The target is a galectin from Mormyridae, or possibly one domain of it.

Target sequence: MNIGSWALLLLCVLHLHFGHTKQEPELTLKDMAMKTTNHLKITGIPLLNGSRFYIEIGYNVANIGIHFDVRFDHEKDHHVIVINSRKEGIWSAEQRDKRFPFKQGEKFKVIINFSKNKFLVSMPGNIILSFPNRFAADKFMFIRVRGDLRIKGFDIM

Starting minibinder: LPDDSLLRIEELSDDEWRIAVRLPDDFAPGDQIEISLTDVVPAGADVTLDVEGEGITADDLTIIDDVDPENPSNPITLIHRN

This is the structural model for those sequences.
Amino acid sequence: MNIGSWALLLLCVLHLHFGHTKQEPELTLKDMAMKTTNHLKITGIPLLNGSRFYIEIGYNVANIGIHFDVRFDHEKDHHVIVINSRKEGIWSAEQRDKRFPFKQGEKFKVIINFSKNKFLVSMPGNIILSFPNRFAADKFMFIRVRGDLRIKGFDIM
Amino acid sequence: LPDDSLLRIEELSDDEWRIAVRLPDDFAPGDQIEISLTDVVPAGADVTLDVEGEGITADDLTIIDDVDPENPSNPITLIHRN
Repeated sequence: MNIGSWALLLLCVLHLHFGHTKQEPELTLKDMAMKTTNHLKITGIPLLNGSRFYIEIGYNVANIGIHFDVRFDHEKDHHVIVINSRKEGIWSAEQRDKRFPFKQGEKFKVIINFSKNKFLVSMPGNIILSFPNRFAADKFMFIRVRGDLRIKGFDIM
Repeated sequence: LPDDSLLRIEELSDDEWRIAVRLPDDFAPGDQIEISLTDVVPAGADVTLDVEGEGITADDLTIIDDVDPENPSNPITLIHRN
């Protein structure tokens, strides 16, 4: 009957019952492709006494293209951004950035996109950070946001 | 969802969240998408799930929401069945 694709809007109102633990807040998205044509936008509020939070894009927890770690007070790190990649469970060489446009209690927006060569992270204050794409991949399948953060929005566009 | 958006998870209010997913055009039988939220959505908040996709009917889509009070990670899995 219809010659084009037809859109199905499946509207479900689910009363989801989420338990609470002592575990950190965590959002994972598995098996939805993120391609070089896409942007990931995260909005949130770092917790007032929070230690750190991070954003990861990769294949799984053992194979991470970018681990973007915002450290307010974590181990010996104070107000530093630590970025790395992980292959087969092994962390690679860190990149550190002392530009720190994040404030506990203050809403932020971070936008991440990538090419086969590099990731670009747009941070508050129009600060842009670059990190090499050590997988040289044009597609990833796993995204995680975790840590001392009140997540307000998670958007792939 | 805006035409250029593929997925959106957002807080609408202190007790209301929305998850909206545009299924990929190549979302095929056996494919799935899993969303897991641990300590992100406050207890008792309402979560609305909106799923859209071309060439997919409600009969083609299985939604699994395994509510376990002893397992705080409660993934939502969207599965193309056929």

Every structure and outcome here is a prediction model's reading of the interface, and none is a laboratory measurement.

The first mutant is L6I/I9Y/V41R. In the starting binder, Leu6 rests on the target's Ile156, Ile9 on Leu27 and Phe154, and Val41 on Phe18. It underperforms in silico, leaving the starting design as the current lead. Ile6 and Tyr9 keep their packing and add the target's Met32 and Ile151, respectively, while Arg41 finds no steady partner. Tyrosine's hydroxyl may suit this greasy patch poorly, though the changes can't be separated.

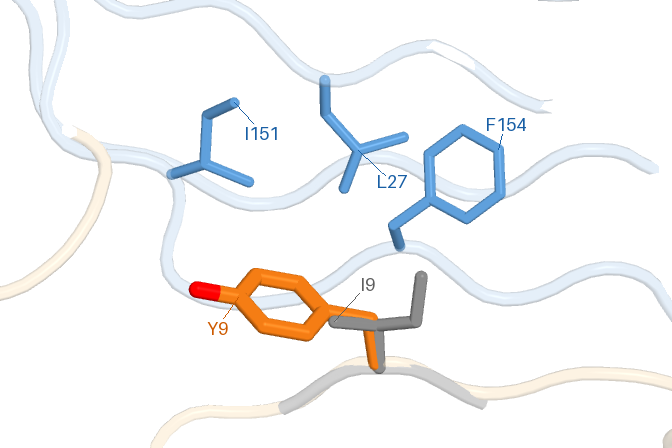
I9Y beside the target's Leu27, Ile151 and Phe154, with the old side chain gray, the new one orange and target residues blue. Throughout, dashed lines are the polar contacts of just the one model drawn; a bond that most other predictions lack is treated as absent in the text.

Next comes D39N/T48D/A58E. The binder's loop residue Asp39 hydrogen-bonds to the target's His20 and Thr21 and leans on Pro25; Thr48 and Ala58 only graze the target. Predicted affinity is about unchanged. Asn39 bonds instead to the backbone of the target's Gln23, apparently an even trade, and neither new acid makes steady contact.

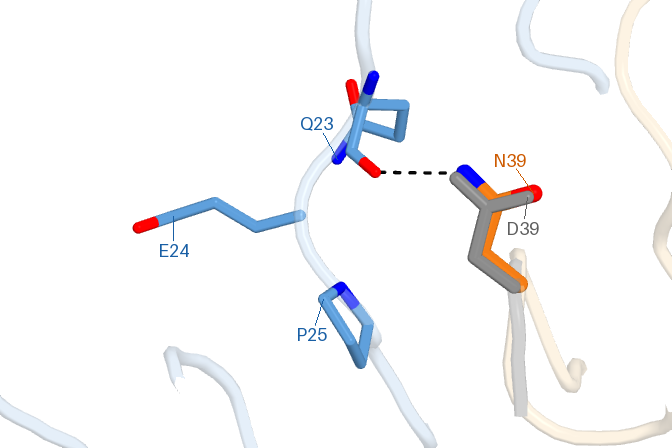
D39N with the target's Gln23, Glu24 and Pro25, the old binder overlaid on the new pose.

L6E/I35F/V41S/A43G alters the binder's Leu6 and Val41 again, along with Ile35, which skims the target's Leu29, and Ala43, which touches His20. The model sees little difference. Glu6 keeps its backbone bond to the target's Ile156 and hydrogen-bonds to Asn38, Phe35 settles on Leu29, and Ser41 and Gly43 lose contact. Those loop contacts may be dispensable, or offset by the gains.

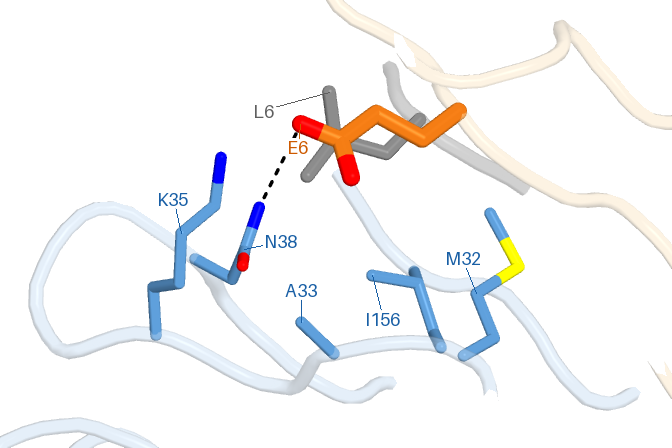
L6E near the target's Met32, Asn38 and Ile156.

In I33E/E34W/V40N/A43H, the binder's Ile33 starts out against the target's Met32, Glu34 in a salt bridge with Lys30, Val40 on Glu26 and Ile151, and Ala43 on His20. This mutant is far less likely to bind, by the model. No reliable pose emerges, so there are no new contacts to read. Making two hydrophobic contact residues polar is a plausible cause.

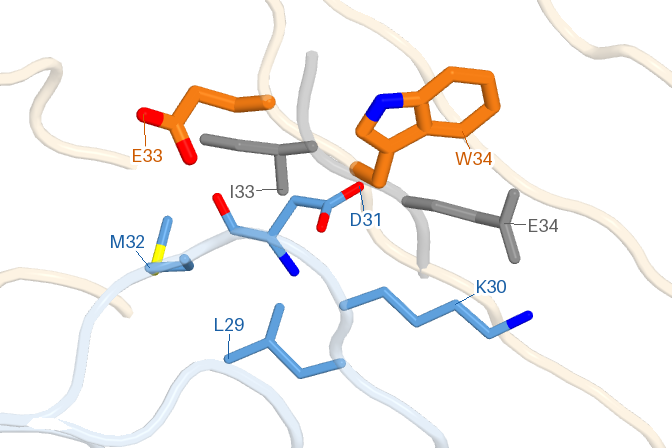
E34W and I33E with the target's Leu29 through Met32.

I33F/A45T/I63V enlarges the binder residue on the target's Met32, swaps an alanine that brushes Leu16, and trims an isoleucine lying on Leu10. It is expected to reduce affinity. Phe33 reaches the target's Asp31 as well as Met32, Thr45 remains marginal, and Val63 loses contact. The ring may fit poorly, or the lost packing may matter.

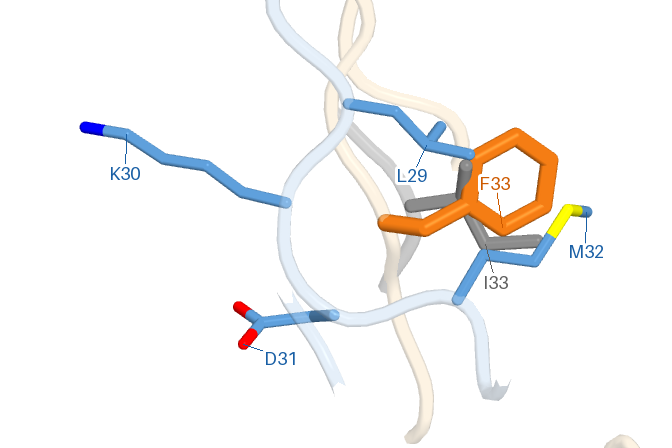
I33F beside the target's Leu29 through Met32.

S36T/D39N/P75R revisits the binder's Asp39 and its bonds to the target's His20 and Thr21. Ser36 pairs through its backbone with the target's Thr28, and Pro75 has no steady partner. The mutant outperforms in silico and becomes the current lead. The pose shifts: Thr36 keeps the pairing, Arg75 stays free, and the binder's Asn39 and Asn71 engage the target's Gln23. D39N appeared earlier without a gain, so threonine's preference for strands, or the combination, may be responsible.

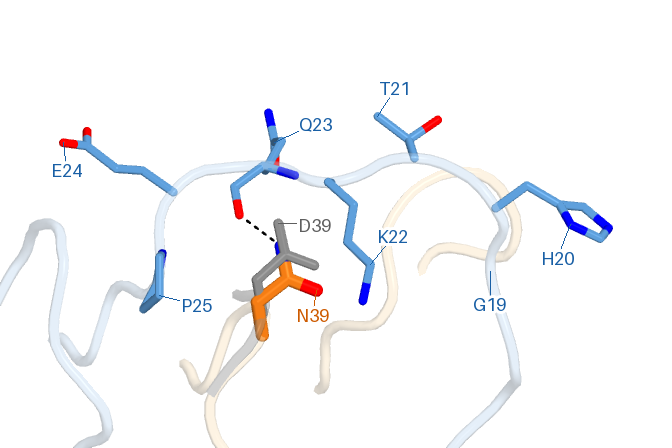
D39N with the target's Gly19 through Pro25.

D4N/T38I/V41I changes the binder's Thr38, which touches the target's Gln23 and pairs with the Glu26 backbone. Asp4 barely reaches the target's Met157, and Val41 now has no steady contact. The result is a computed tie. Ile38 adds packing on Glu26, seemingly too little to matter, while the other two stay peripheral.

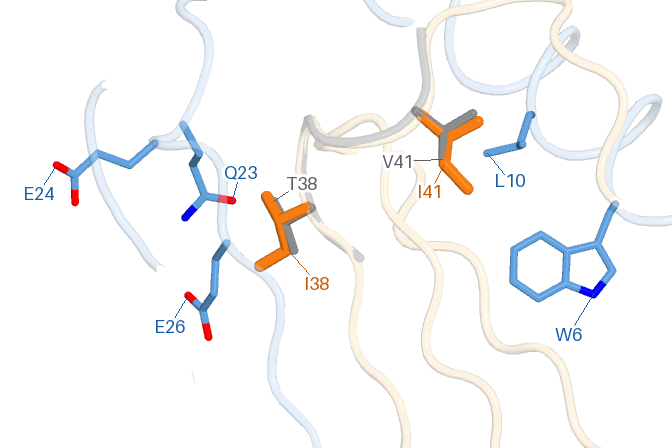
T38I and V41I with the target's Trp6, Leu10, Gln23, Glu24 and Glu26, the old binder overlaid on the new pose.

With L7T/I9F/E70K/N74H, the binder's Leu7 starts against the target's Leu29, Met32 and Phe154, and Ile9 against Leu27 and Phe154. Glu70 and Asn74 make little or no contact. Expected affinity holds about level. In a shifted pose, Thr7 packs only on Leu29, Phe9 keeps isoleucine's partners, and both retain their backbone bonds. New contacts, including the binder's Pro24 on Met32, may compensate.

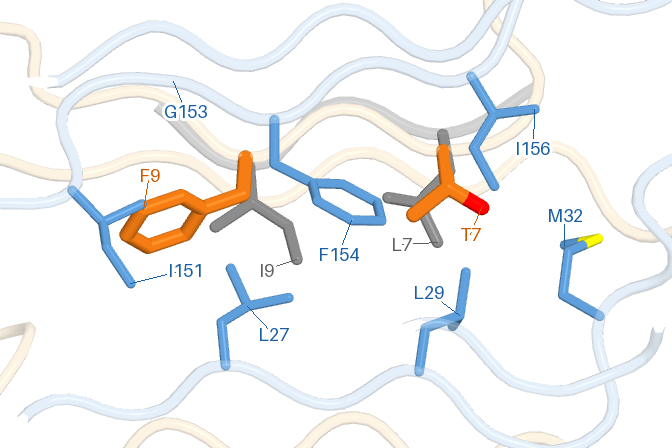
L7T and I9F among the target's Leu27, Leu29, Met32, Phe154 and Ile156.

D4N/T38I/H80R again replaces the binder's marginal Asp4 and the Thr38 beside the target's Gln23 and Glu26, plus the unengaged His80. It performs much like the current lead in silico. Ile38 again packs on Glu26, and the binder's Asn39 picks up the target's Pro25, but these additions seem to count for little.

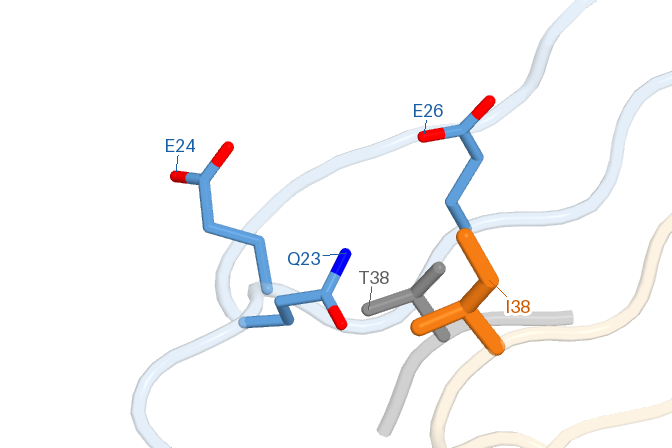
T38I beside the target's Gln23, Glu24 and Glu26.

I33L/E34L/G53S returns to the binder residues facing the target's Met32 and Lys30, and to a loop glycine that skims Gly4 and Trp6. By the model, it is less likely to bind. Leu33 and Leu34 keep their packing, and Ser53 gains a backbone bond to the target's Ala7, but the salt bridge is gone. Leucine may be a poor neighbor for lysine's charged tip, or a weaker strand former than isoleucine at 33.

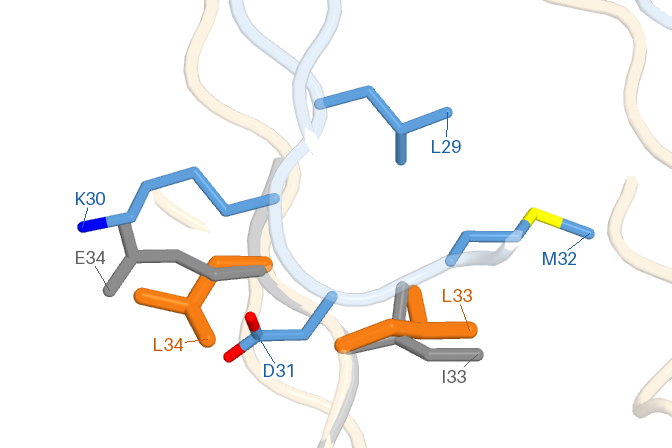
E34L and I33L with the target's Leu29 through Met32.

In N39I/V40G/L49P/D65A, the binder's Asn39 initially bonds to the target's Gln23 and Val40 covers Ile151; Leu49 and Asp65 hardly participate. The changes are expected to reduce affinity sharply. The pose shifts, Ile39 has no steady partner, and Gly40 leaves Ile151. Beyond these losses, proline at 49 could disrupt one of the binder's own strands.

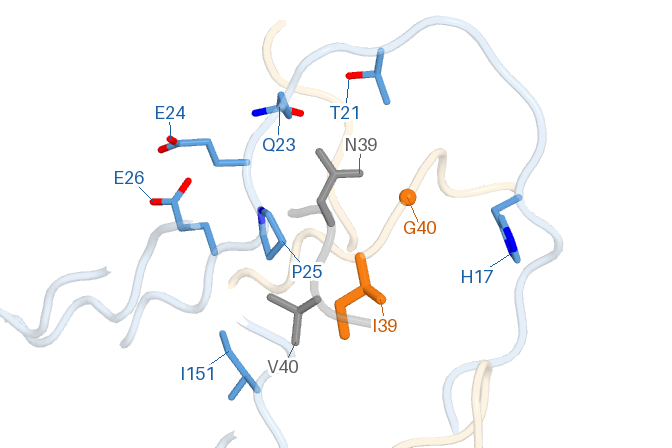
N39I and V40G near the target's Gln23, Pro25, Glu26 and Ile151.

S5K/T38I/I76T/L78V replaces the binder's Ser5, hydrogen-bonded to the backbone of the target's Ile156, and Thr38, beside Gln23 and Glu26. Ile76 and Leu78 have no steady contacts. This set is expected to enhance affinity and becomes the current lead. The pose shifts, Ile38 packs on Glu26, and the binder's Asn74 hydrogen-bonds to Gln23 as Asn71 lets go. The contacts don't really explain the gain: T38I appeared twice without one, and Lys5 sits near the target's like-charged Lys41. Thr76 and Val78 might act through the binder's fold.

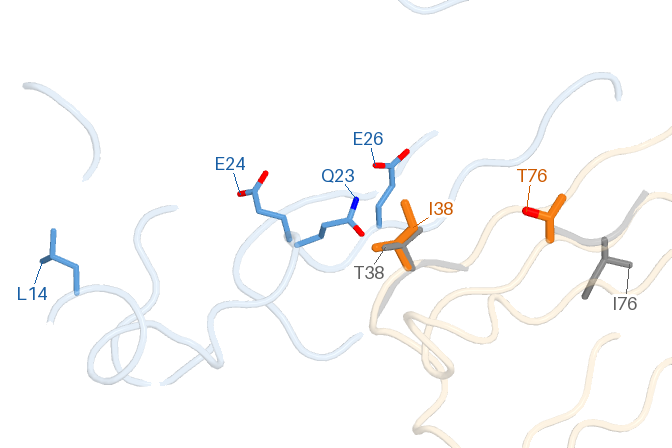
T38I and I76T with the target's Leu14, Gln23, Glu24 and Glu26.

I9E/W17F/I33H/V40E alters four packing residues of the binder: Ile9 on the target's Leu27 and Phe154, Trp17 on Lys152, Ile33 on Met32, and Val40 on Ile151. It underperforms badly in silico. In a different pose, Phe17 and His33 gain contacts, but Glu9 has no steady partner and Glu40 leaves Ile151. Carboxylates are costly to bury, which probably makes them unsuitable for this hydrophobic surface.

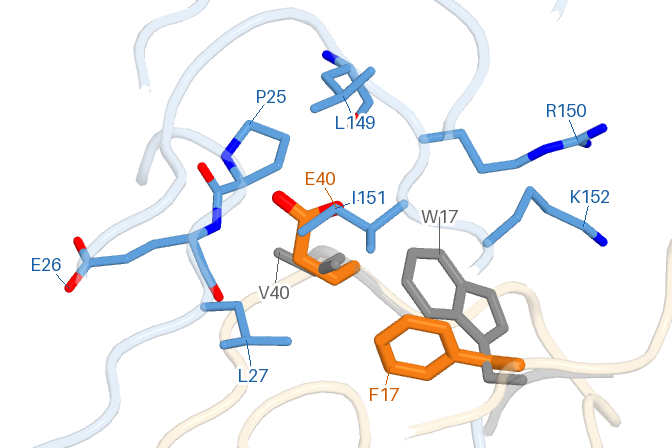
V40E and W17F near the target's Pro25, Glu26, Leu27, Ile151 and Lys152, the old binder overlaid on the new pose.

L7G/E11Q/R22G/I35M changes the binder's Leu7, on the target's Leu29, Met32 and Phe154, and Glu11, salt-bridged to Arg150 and Lys152. Arg22 and Ile35 only brush the target. The model finds binding much less likely. Gly7 keeps just its backbone bond, and Gln11 hydrogen-bonds to Lys152 without either salt bridge; Met35 gains packing on Leu29. Threonine was tolerated at 7, so having no side chain may be the problem, and glycines also tend to destabilize strands.

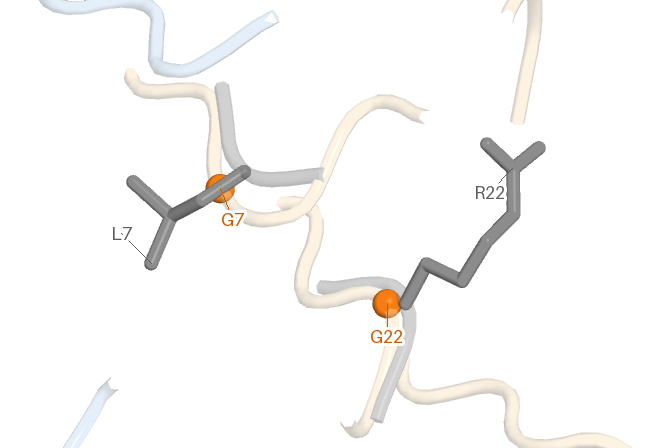
L7G and R22G, the old binder overlaid on the new pose, with no target residue close enough to draw.

E11P/E34D/I35E involves the binder glutamates that pair with the target's Arg150, Lys152 and Lys30, plus Ile35 near Leu29. The mutant underperforms in silico. Pro11 touches Lys152 but loses its salt bridges and backbone bond, as proline has no amide hydrogen to donate. Asp34 keeps only its backbone bond to Lys30, probably being too short for more, and Glu35 puts a charge against Leu29.

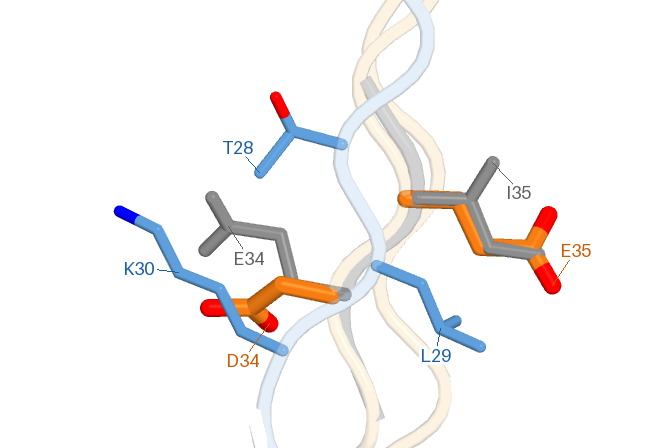
E34D and I35E beside the target's Thr28, Leu29 and Lys30.

R8G/I33V/E34Q/L37F changes the binder's Arg8 and Glu34, salt-bridged to the target's Asp155 and Lys30, and Ile33 and Leu37, resting on Met32 and Leu27. Predicted affinity stays about the same. Both salt bridges vanish, yet Val33, Gln34 and Phe37 keep their packing, and the binder's Lys5 moves onto Asp155. Neither bridge looks essential in this combination.

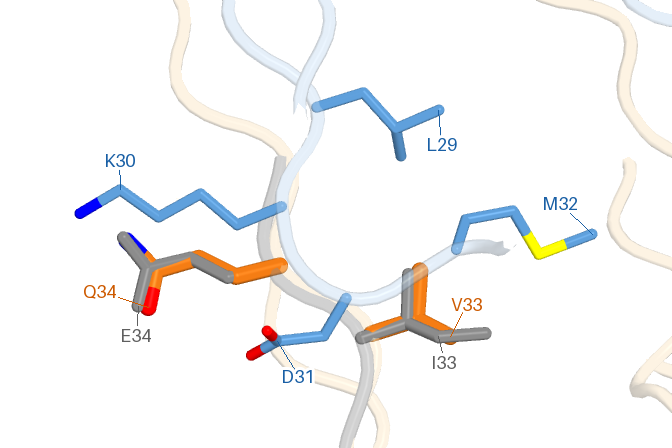
E34Q and I33V with the target's Leu29 through Met32.

The best design overall is the current lead, S5K/S36T/T38I/D39N/P75R/I76T/L78V, which far outperforms the start in silico and has a confidently predicted interface.

Final minibinder: LPDDKLLRIEELSDDEWRIAVRLPDDFAPGDQIEITLINVVPAGADVTLDVEGEGITADDLTIIDDVDPENPSNRTTVIHRN

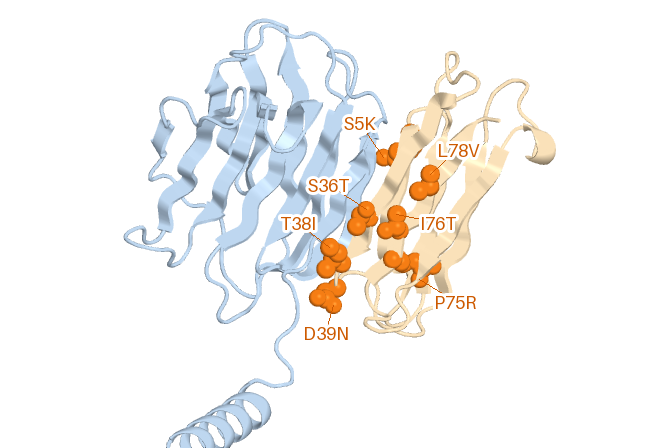
The final complex, with the target pale blue, the binder pale orange and side chains that differ from the start as orange spheres.

The predictions favor a binder that pairs backbone to backbone with two target strands: binder positions 6 to 11 along the target's Lys152 to Ile156, and 34 to 38 along Glu26 to Lys30. Because every mutant combines changes, side-chain preferences remain inferences.

The target's Leu27, Leu29, Met32, Ile151 and Phe154 appear to want hydrophobic cover. On the binder, that means leucine at 7 (threonine is tolerated), isoleucine or phenylalanine at 9, isoleucine or valine at 33, leucine or phenylalanine at 37, and valine at 40. Around this patch, the model favors Glu11 facing the target's Arg150 and Lys152, a long polar residue at 34 beside Lys30, and asparagines at 39 and 74 toward Gln23. The binder's Thr36 and Ile38 accompany the gains, though neither is shown to cause them.

The changes to avoid, going by the predictions, are charged residues at binder positions 9, 33 and 40, glycine at 7 or 40, and proline in the pairing strands.